# Fitting a nanobody to a HicA toxin

How does a binder cover exposed hydrophobic side chains while satisfying the polar groups around them? This site on a bacterial HicA family toxin, from a type II toxin-antitoxin system, poses that problem: leucine and phenylalanines lie among lysines, a glutamate and strand backbone available for hydrogen bonding. All structures and binding effects here are a model's predictions, not measurements.

Target sequence: MATLKIRDINKALLKKGFFSQESDHTFFYLFVNGQKTSIWTKYSHGEKEIGNPLIAQMASQTKLEKDQFMDLIRCPLSKEKYIDILKNNGHIK

Starting nanobody: QVQLQESGGGLVQAGGSLRLSCAASGRTSSLRGVGWFRQAPGKEREFVATVALRYDQIVYADFVKGRFTLSRDNAKNMVYLQMNSLKPEDTAVYYCGASTSTIPSINGKGYDYWGQGTQVTVSS

Predicted complex (target, then binder):
């Protein structure tokens, strides 16, 4: 059973080019070259960790398989490689 | 405690340029994000440009379309907004905002400090 800490998610998403927008949820939007893309994810306020159902949801929203999303958060998937995946799959230009 | 003071606003003809400055003083080491926002009469304050200070990541609102550039001088605790190709619809009060959040929001929600604003007026 995999879990991710919210603080690790926050740190990783910022490092990989996401910026937050606060509302009833914490939304993250990917920016490339200073410009907002269609790529986003979110989590609910108040959680310290998320488990498999929410991890799968965030992976889908960021256009990744679950193991790729885990690599995005836990390090080996770099910002540059993530952007390459998105371009190769036609999600951004 | 952090204080923000904007300067550089004024009246300019369409197509012209202005450079806004935001001087930060006080306990600035706690800041994690600084941004420029604007508010025209009768409208909500809107995001213009924001820098996340940890990774020096700068992002812009869609309407900027390459016309504005955010830059900073860490030694002087200054953040600048170079505004080129100004249009009448850019007329607004421009505010400098700052956040201590580890992931500062682009919409300015939860920002801890705000300046008084500087008026930018673009005539046709």

Numbering runs sequentially along each chain, without an antibody scheme. Each variant makes one replacement in the nanobody and is compared with the parent sequence, the best design so far.

## CDR2 and CDR3 on the hydrophobic patch

Y55 in CDR2 rests against the target's helix residues L14 and K15. What happens when Y55G removes its side chain?

Prediction: The modelled interaction gets much weaker, and no reliable pose emerges. The ring probably covers L14 and the hydrocarbon stem of K15, which glycine cannot do.

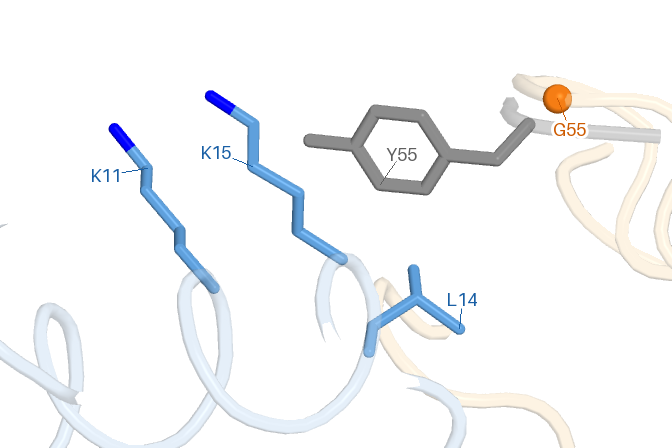
Y55G beside target K11, L14 and K15, with the old side chain gray, the new residue orange and the target's residues blue. Here and below, any dashes link polar atoms that lie close in one sampled model; a bond that most other predictions lack is treated as absent in the text.

I106 in CDR3 touches the target's F19 and F31 and forms a backbone hydrogen bond with its S20. How does the small, polar serine of I106S fare?

Prediction: Predicted affinity is far lower, and the complex cannot be placed with confidence. Serine likely leaves the aromatic rings poorly covered.

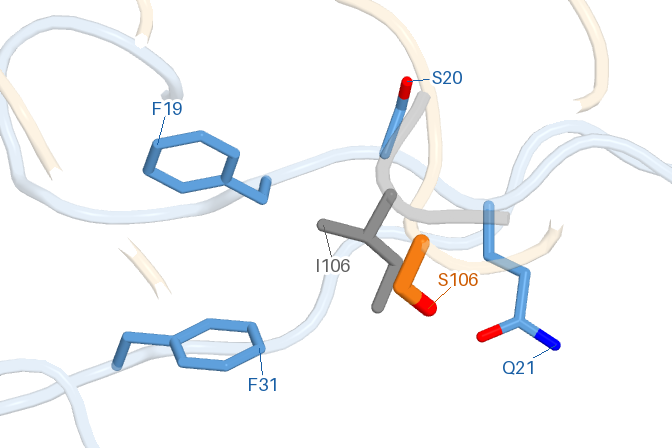
I106S, laid onto the parent's pose, with target F19, S20 and F31.

What about I106M, which offers those same rings another hydrophobic side chain?

Prediction: This too is predicted to diminish binding sharply, leaving the pose uncertain. With both serine and methionine losing, isoleucine's branched shape seems to matter alongside its hydrophobicity.

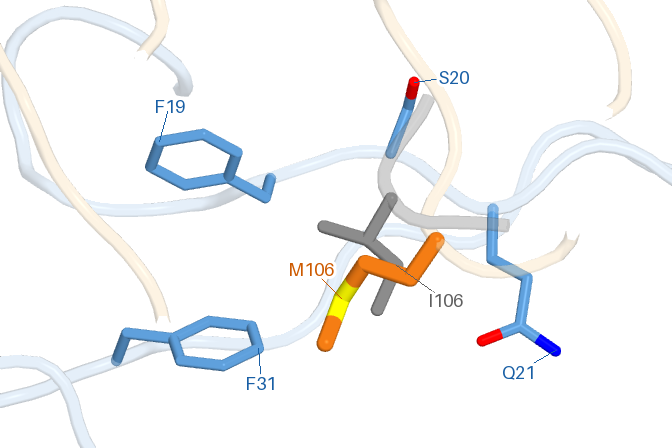
I106M, laid onto the parent's pose, with target F19, S20 and F31.

A52 in CDR2 sits against the target's L14 and F19. What does the long, charged arginine of A52R do here?

Prediction: The modelled interaction gets far weaker, with no dependable pose. Arginine may be too large for the space, and it brings positive charge near the target's K15.

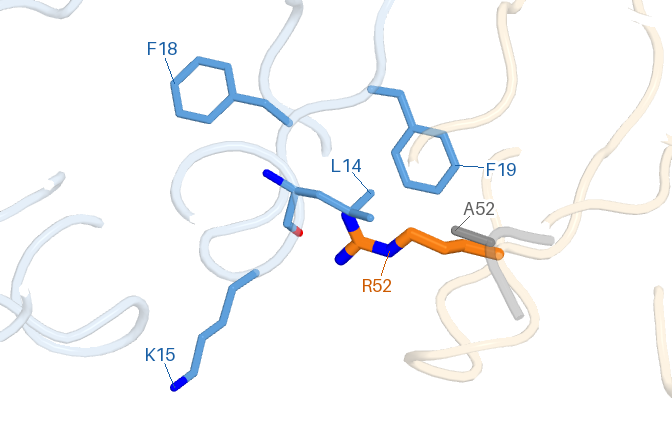
A52R, laid onto the parent's pose, with target L14, K15 and F19.

## Around the target's strands and loops

I58 in CDR2 only grazes the target's loop residue G34. Does I58W make a difference?

Prediction: Predicted affinity is higher, and I58W joins the parent sequence. W58 is just as peripheral, so its own contacts do not explain the gain. The effect may be indirect: the binder's Q57 moves its hydrogen bond from the backbone of target L14 to that of G17, and the binder's P104 gains one to target S20.

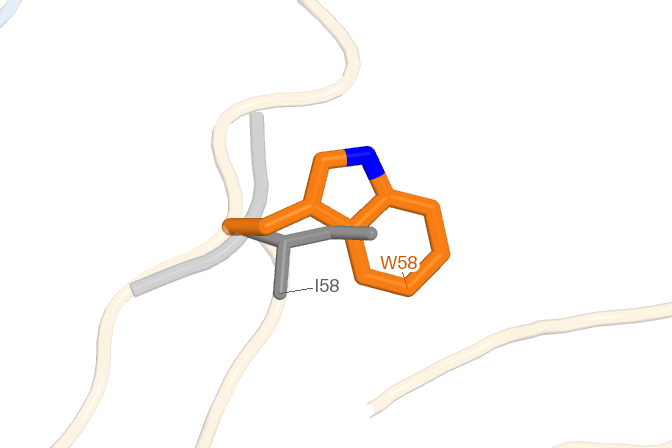
I58W, with no target residue close enough to be drawn.

N107 in CDR3 lies against the target's Q21 and hydrogen-bonds to the backbone of its E22. What follows from shortening it with N107S?

Prediction: The modelled interaction gets much weaker. Serine hardly reaches the target, and both this position and the binder's S105 lose their bonds to E22. Although S105 bonds to target S20 instead, the loop's edge probably loosens.

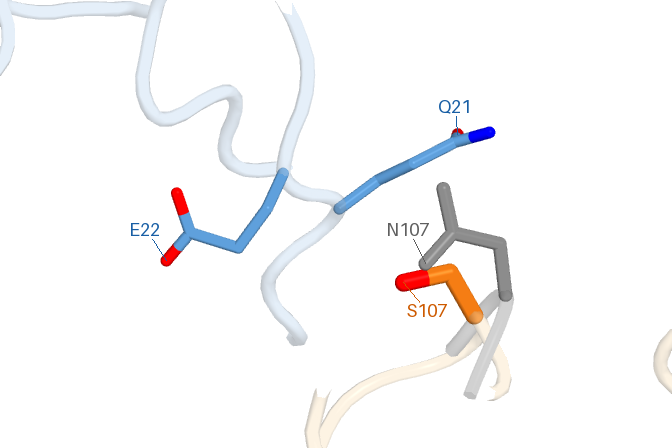
N107S with target Q21 and E22.

T50 in CDR2 makes only glancing contact with the target's F19. What if T50W puts a large ring there?

Prediction: It is predicted to diminish binding greatly, and the model settles on no convincing pose. There may be too little room for tryptophan.

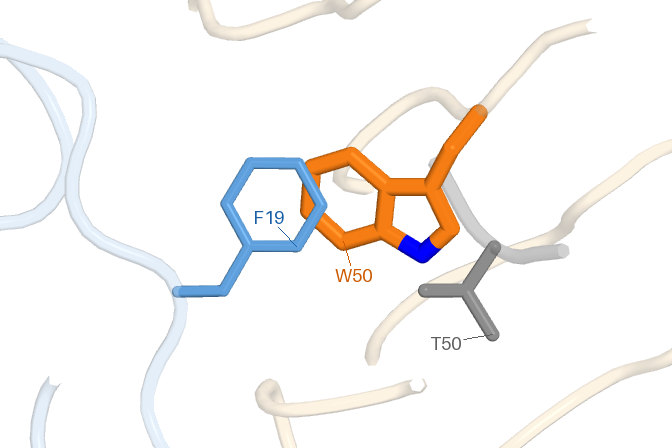
T50W with target F19.

V59 in CDR2 contacts the target's F19 and F31. How does trimming it with V59A turn out?

Prediction: The modelled interaction gets stronger, and V59A is carried forward. Alanine still touches both rings, while the binder's I103 now reaches F19 and its Q57 bonds to target K79 and the L14 backbone. Some other contacts disappear, but less bulk plausibly lets the loops settle closer.

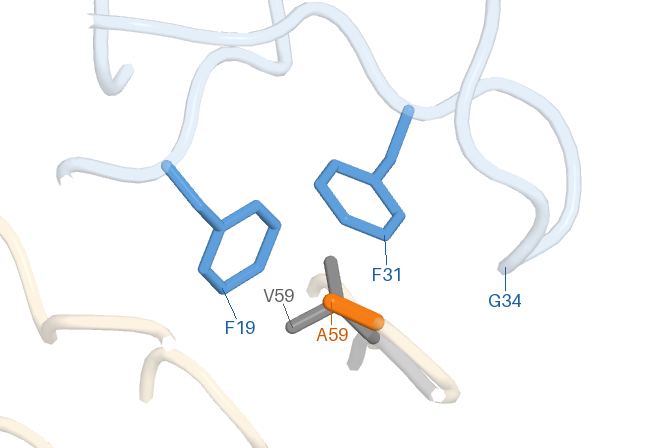
V59A with target F19, F31 and G34.

With A59 now against those two rings, what does enlarging it through A59I do?

Prediction: Predicted affinity is much lower. Isoleucine touches the same rings, but the binder's T50 and I103 lose F19, and its Q57 loses target K79. Alanine beats both valine and isoleucine, suggesting that bulk here holds neighboring residues away.

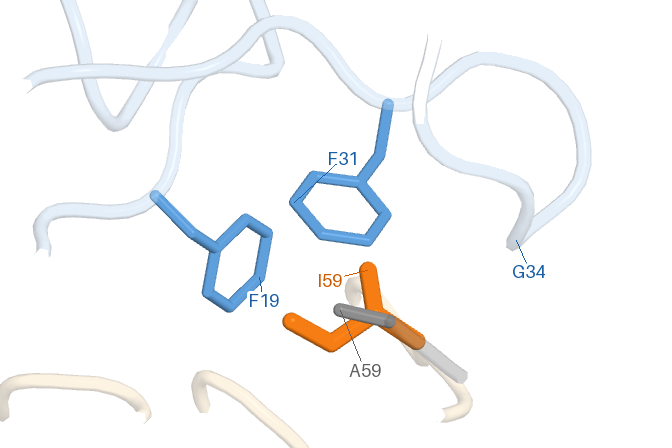
A59I with target F19, F31 and G34.

P104 in CDR3 pairs with the target's S20 through a backbone hydrogen bond. What comes of adding a negative charge with P104E?

Prediction: The modelled interaction gets far weaker, and no trustworthy pose results. A carboxylate may be poorly suited to a spot between the target's hydrophobic L14 and F19 and its acidic E22.

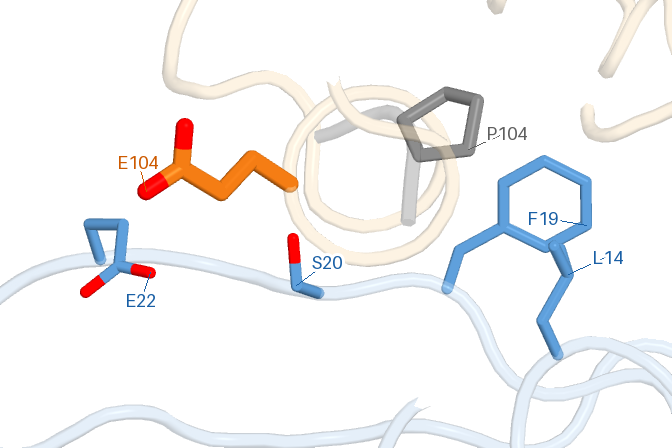
P104E, laid onto the parent's pose, with target L14, F19, S20 and E22.

In the current parent sequence, which carries V59A, T50 sits firmly against the target's F19. How does T50W fare in this setting?

Prediction: Predicted affinity is again lower, though less drastically. Tryptophan touches F19 and hydrogen bonds appear elsewhere, but the binder's I103 loses the target's F19, S20 and F28. The large ring apparently displaces CDR3.

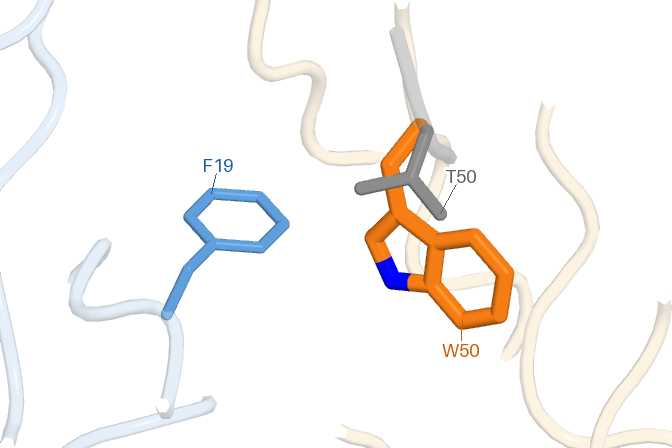
T50W in the parent carrying V59A, with target F19.

## CDR3 along the target's strand

K109 in CDR3 leans on the target's E22. Does giving up its positive charge through K109N matter?

Prediction: Predicted affinity is about the same, so K109 stays. Asparagine hydrogen-bonds to the E22 backbone, perhaps trading one modest contact for another.

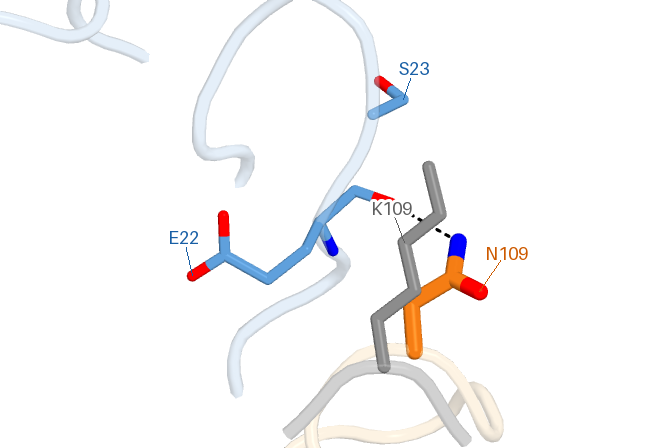
K109N with target E22 and S23.

Back at P104, with its backbone bond to the target's S20, what does the positive charge of P104K bring?

Prediction: This replacement is predicted to diminish binding. Lysine contacts the target's L14 and F19 and adds hydrogen bonds to its L14, F18 and S20. However, the binder's A52 loses target F19, Q57 loses K79, and I103 loses N10. Accommodating a long, charged side chain seems to cost more than it returns.

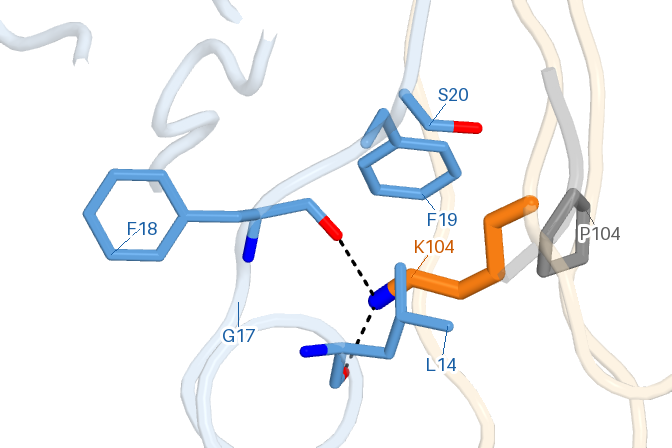
P104K with target L14, F18, F19 and S20.

And if the same proline gives way to a compact, branched hydrocarbon in P104V?

Prediction: The change is predicted to boost binding, and P104V enters the parent sequence. Valine nestles against the target's L14 and F19, which the binder's I103 relinquishes. It keeps the backbone pairing with target S20 and adds another bond to that residue. Glutamate and lysine also supply the backbone NH that proline lacks, so valine's advantage probably depends on its small, uncharged side chain.

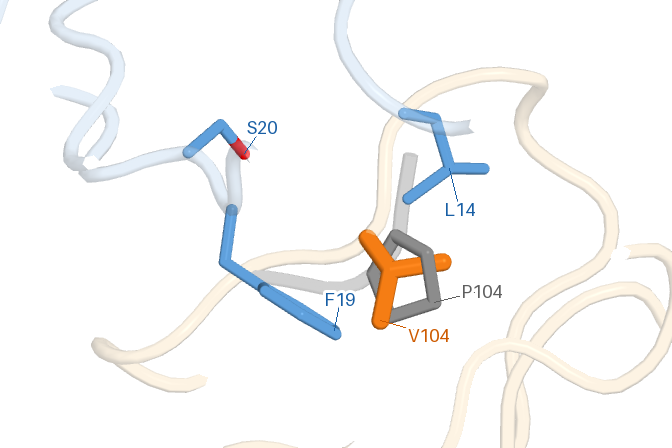
P104V with target L14, F19 and S20.

N107 still touches the target's Q21 and bonds to its E22 backbone. What does N107S do with A59 and V104 in place?

Prediction: This time the modelled interaction is essentially unchanged, and N107 is retained. Serine again makes little contact, and the binder's S105 again bonds to target S20. The intervening replacements may have made the loop less dependent on N107.

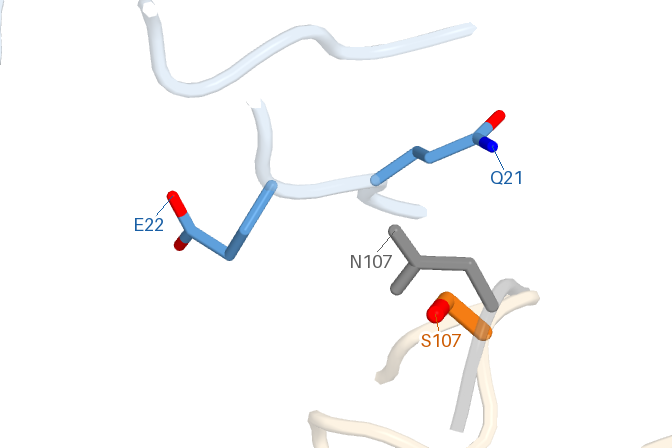
N107S in the parent carrying P104V, with target Q21 and E22.

What about N107R, which puts a positive charge beside the same Q21 and E22?

Prediction: Predicted affinity holds roughly steady, so the parent sequence stands. Arginine keeps the Q21 contact but forms no salt bridge with E22. The binder's S105 gains bonds to target S20 and E22 while its I106 loses F19, changes that may offset each other.

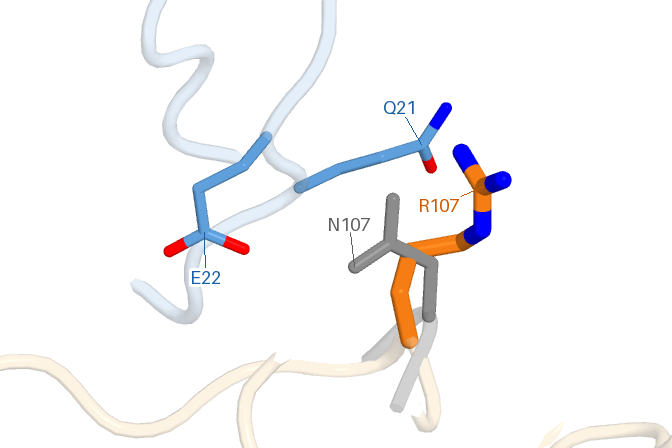
N107R with target Q21 and E22.

I103 in CDR3 lies against the target's N10, S20 and F28. How does the aromatic ring of I103F fit?

Prediction: The modelled interaction is about as strong as before, and I103 remains. Phenylalanine keeps S20 and F28 and exchanges N10 for E22, while the binder's T102 bonds to N10. This spot seems able to hold either hydrophobic shape.

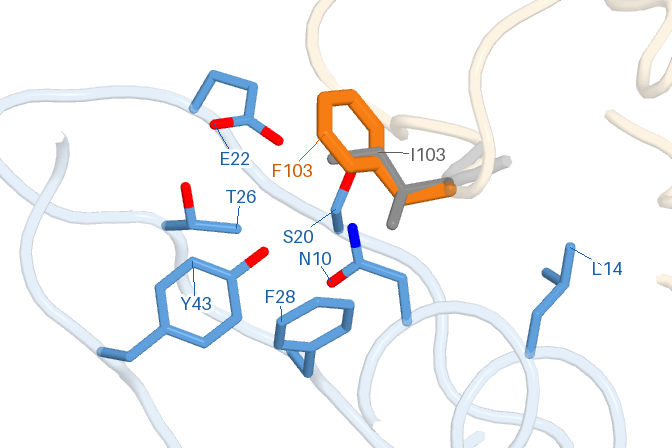
I103F with target N10, S20, E22 and F28.

## The whole interface

The best design carries I58W+V59A+P104V. Its predicted affinity is far higher than that of the starting nanobody, and its interface is modelled with confidence.

Final sequence: QVQLQESGGGLVQAGGSLRLSCAASGRTSSLRGVGWFRQAPGKEREFVATVALRYDQWAYADFVKGRFTLSRDNAKNMVYLQMNSLKPEDTAVYYCGASTSTIVSINGKGYDYWGQGTQVTVSS

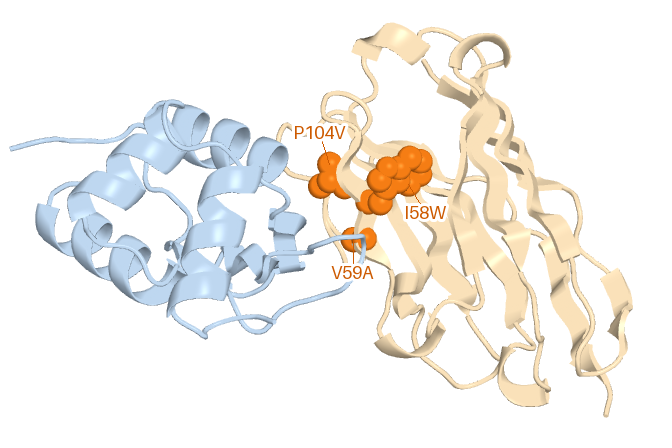
The final complex, with the target pale blue, the binder pale orange and the side chains that differ from the start shown as orange spheres.

The predictions favor close-fitting, uncharged side chains over the target's L14, F19 and F31. In the binder, that means small residues at 50, 52 and 59, tyrosine at 55, valine at 104 and isoleucine at 106. Position 103 accepts isoleucine or phenylalanine against target F28, and tryptophan is favored at 58, though it makes little direct contact.

Hydrogen bonds frame this core. The binder's V104 and I106 pair with the backbone of target S20, its framework residue Y60 pairs with target G34, and its Q57 reaches the target's K15 backbone and K79. Binder positions 107 and 109 tolerate other polar side chains, although serine at 107 is tolerated only in the later parent sequence.

The predictions argue against bulk at 50, 52 or 59, either charge at 104, removing the ring at 55, and serine or methionine at 106. Above all, they favor side chains that cover the hydrophobic patch without pushing their neighbors off it.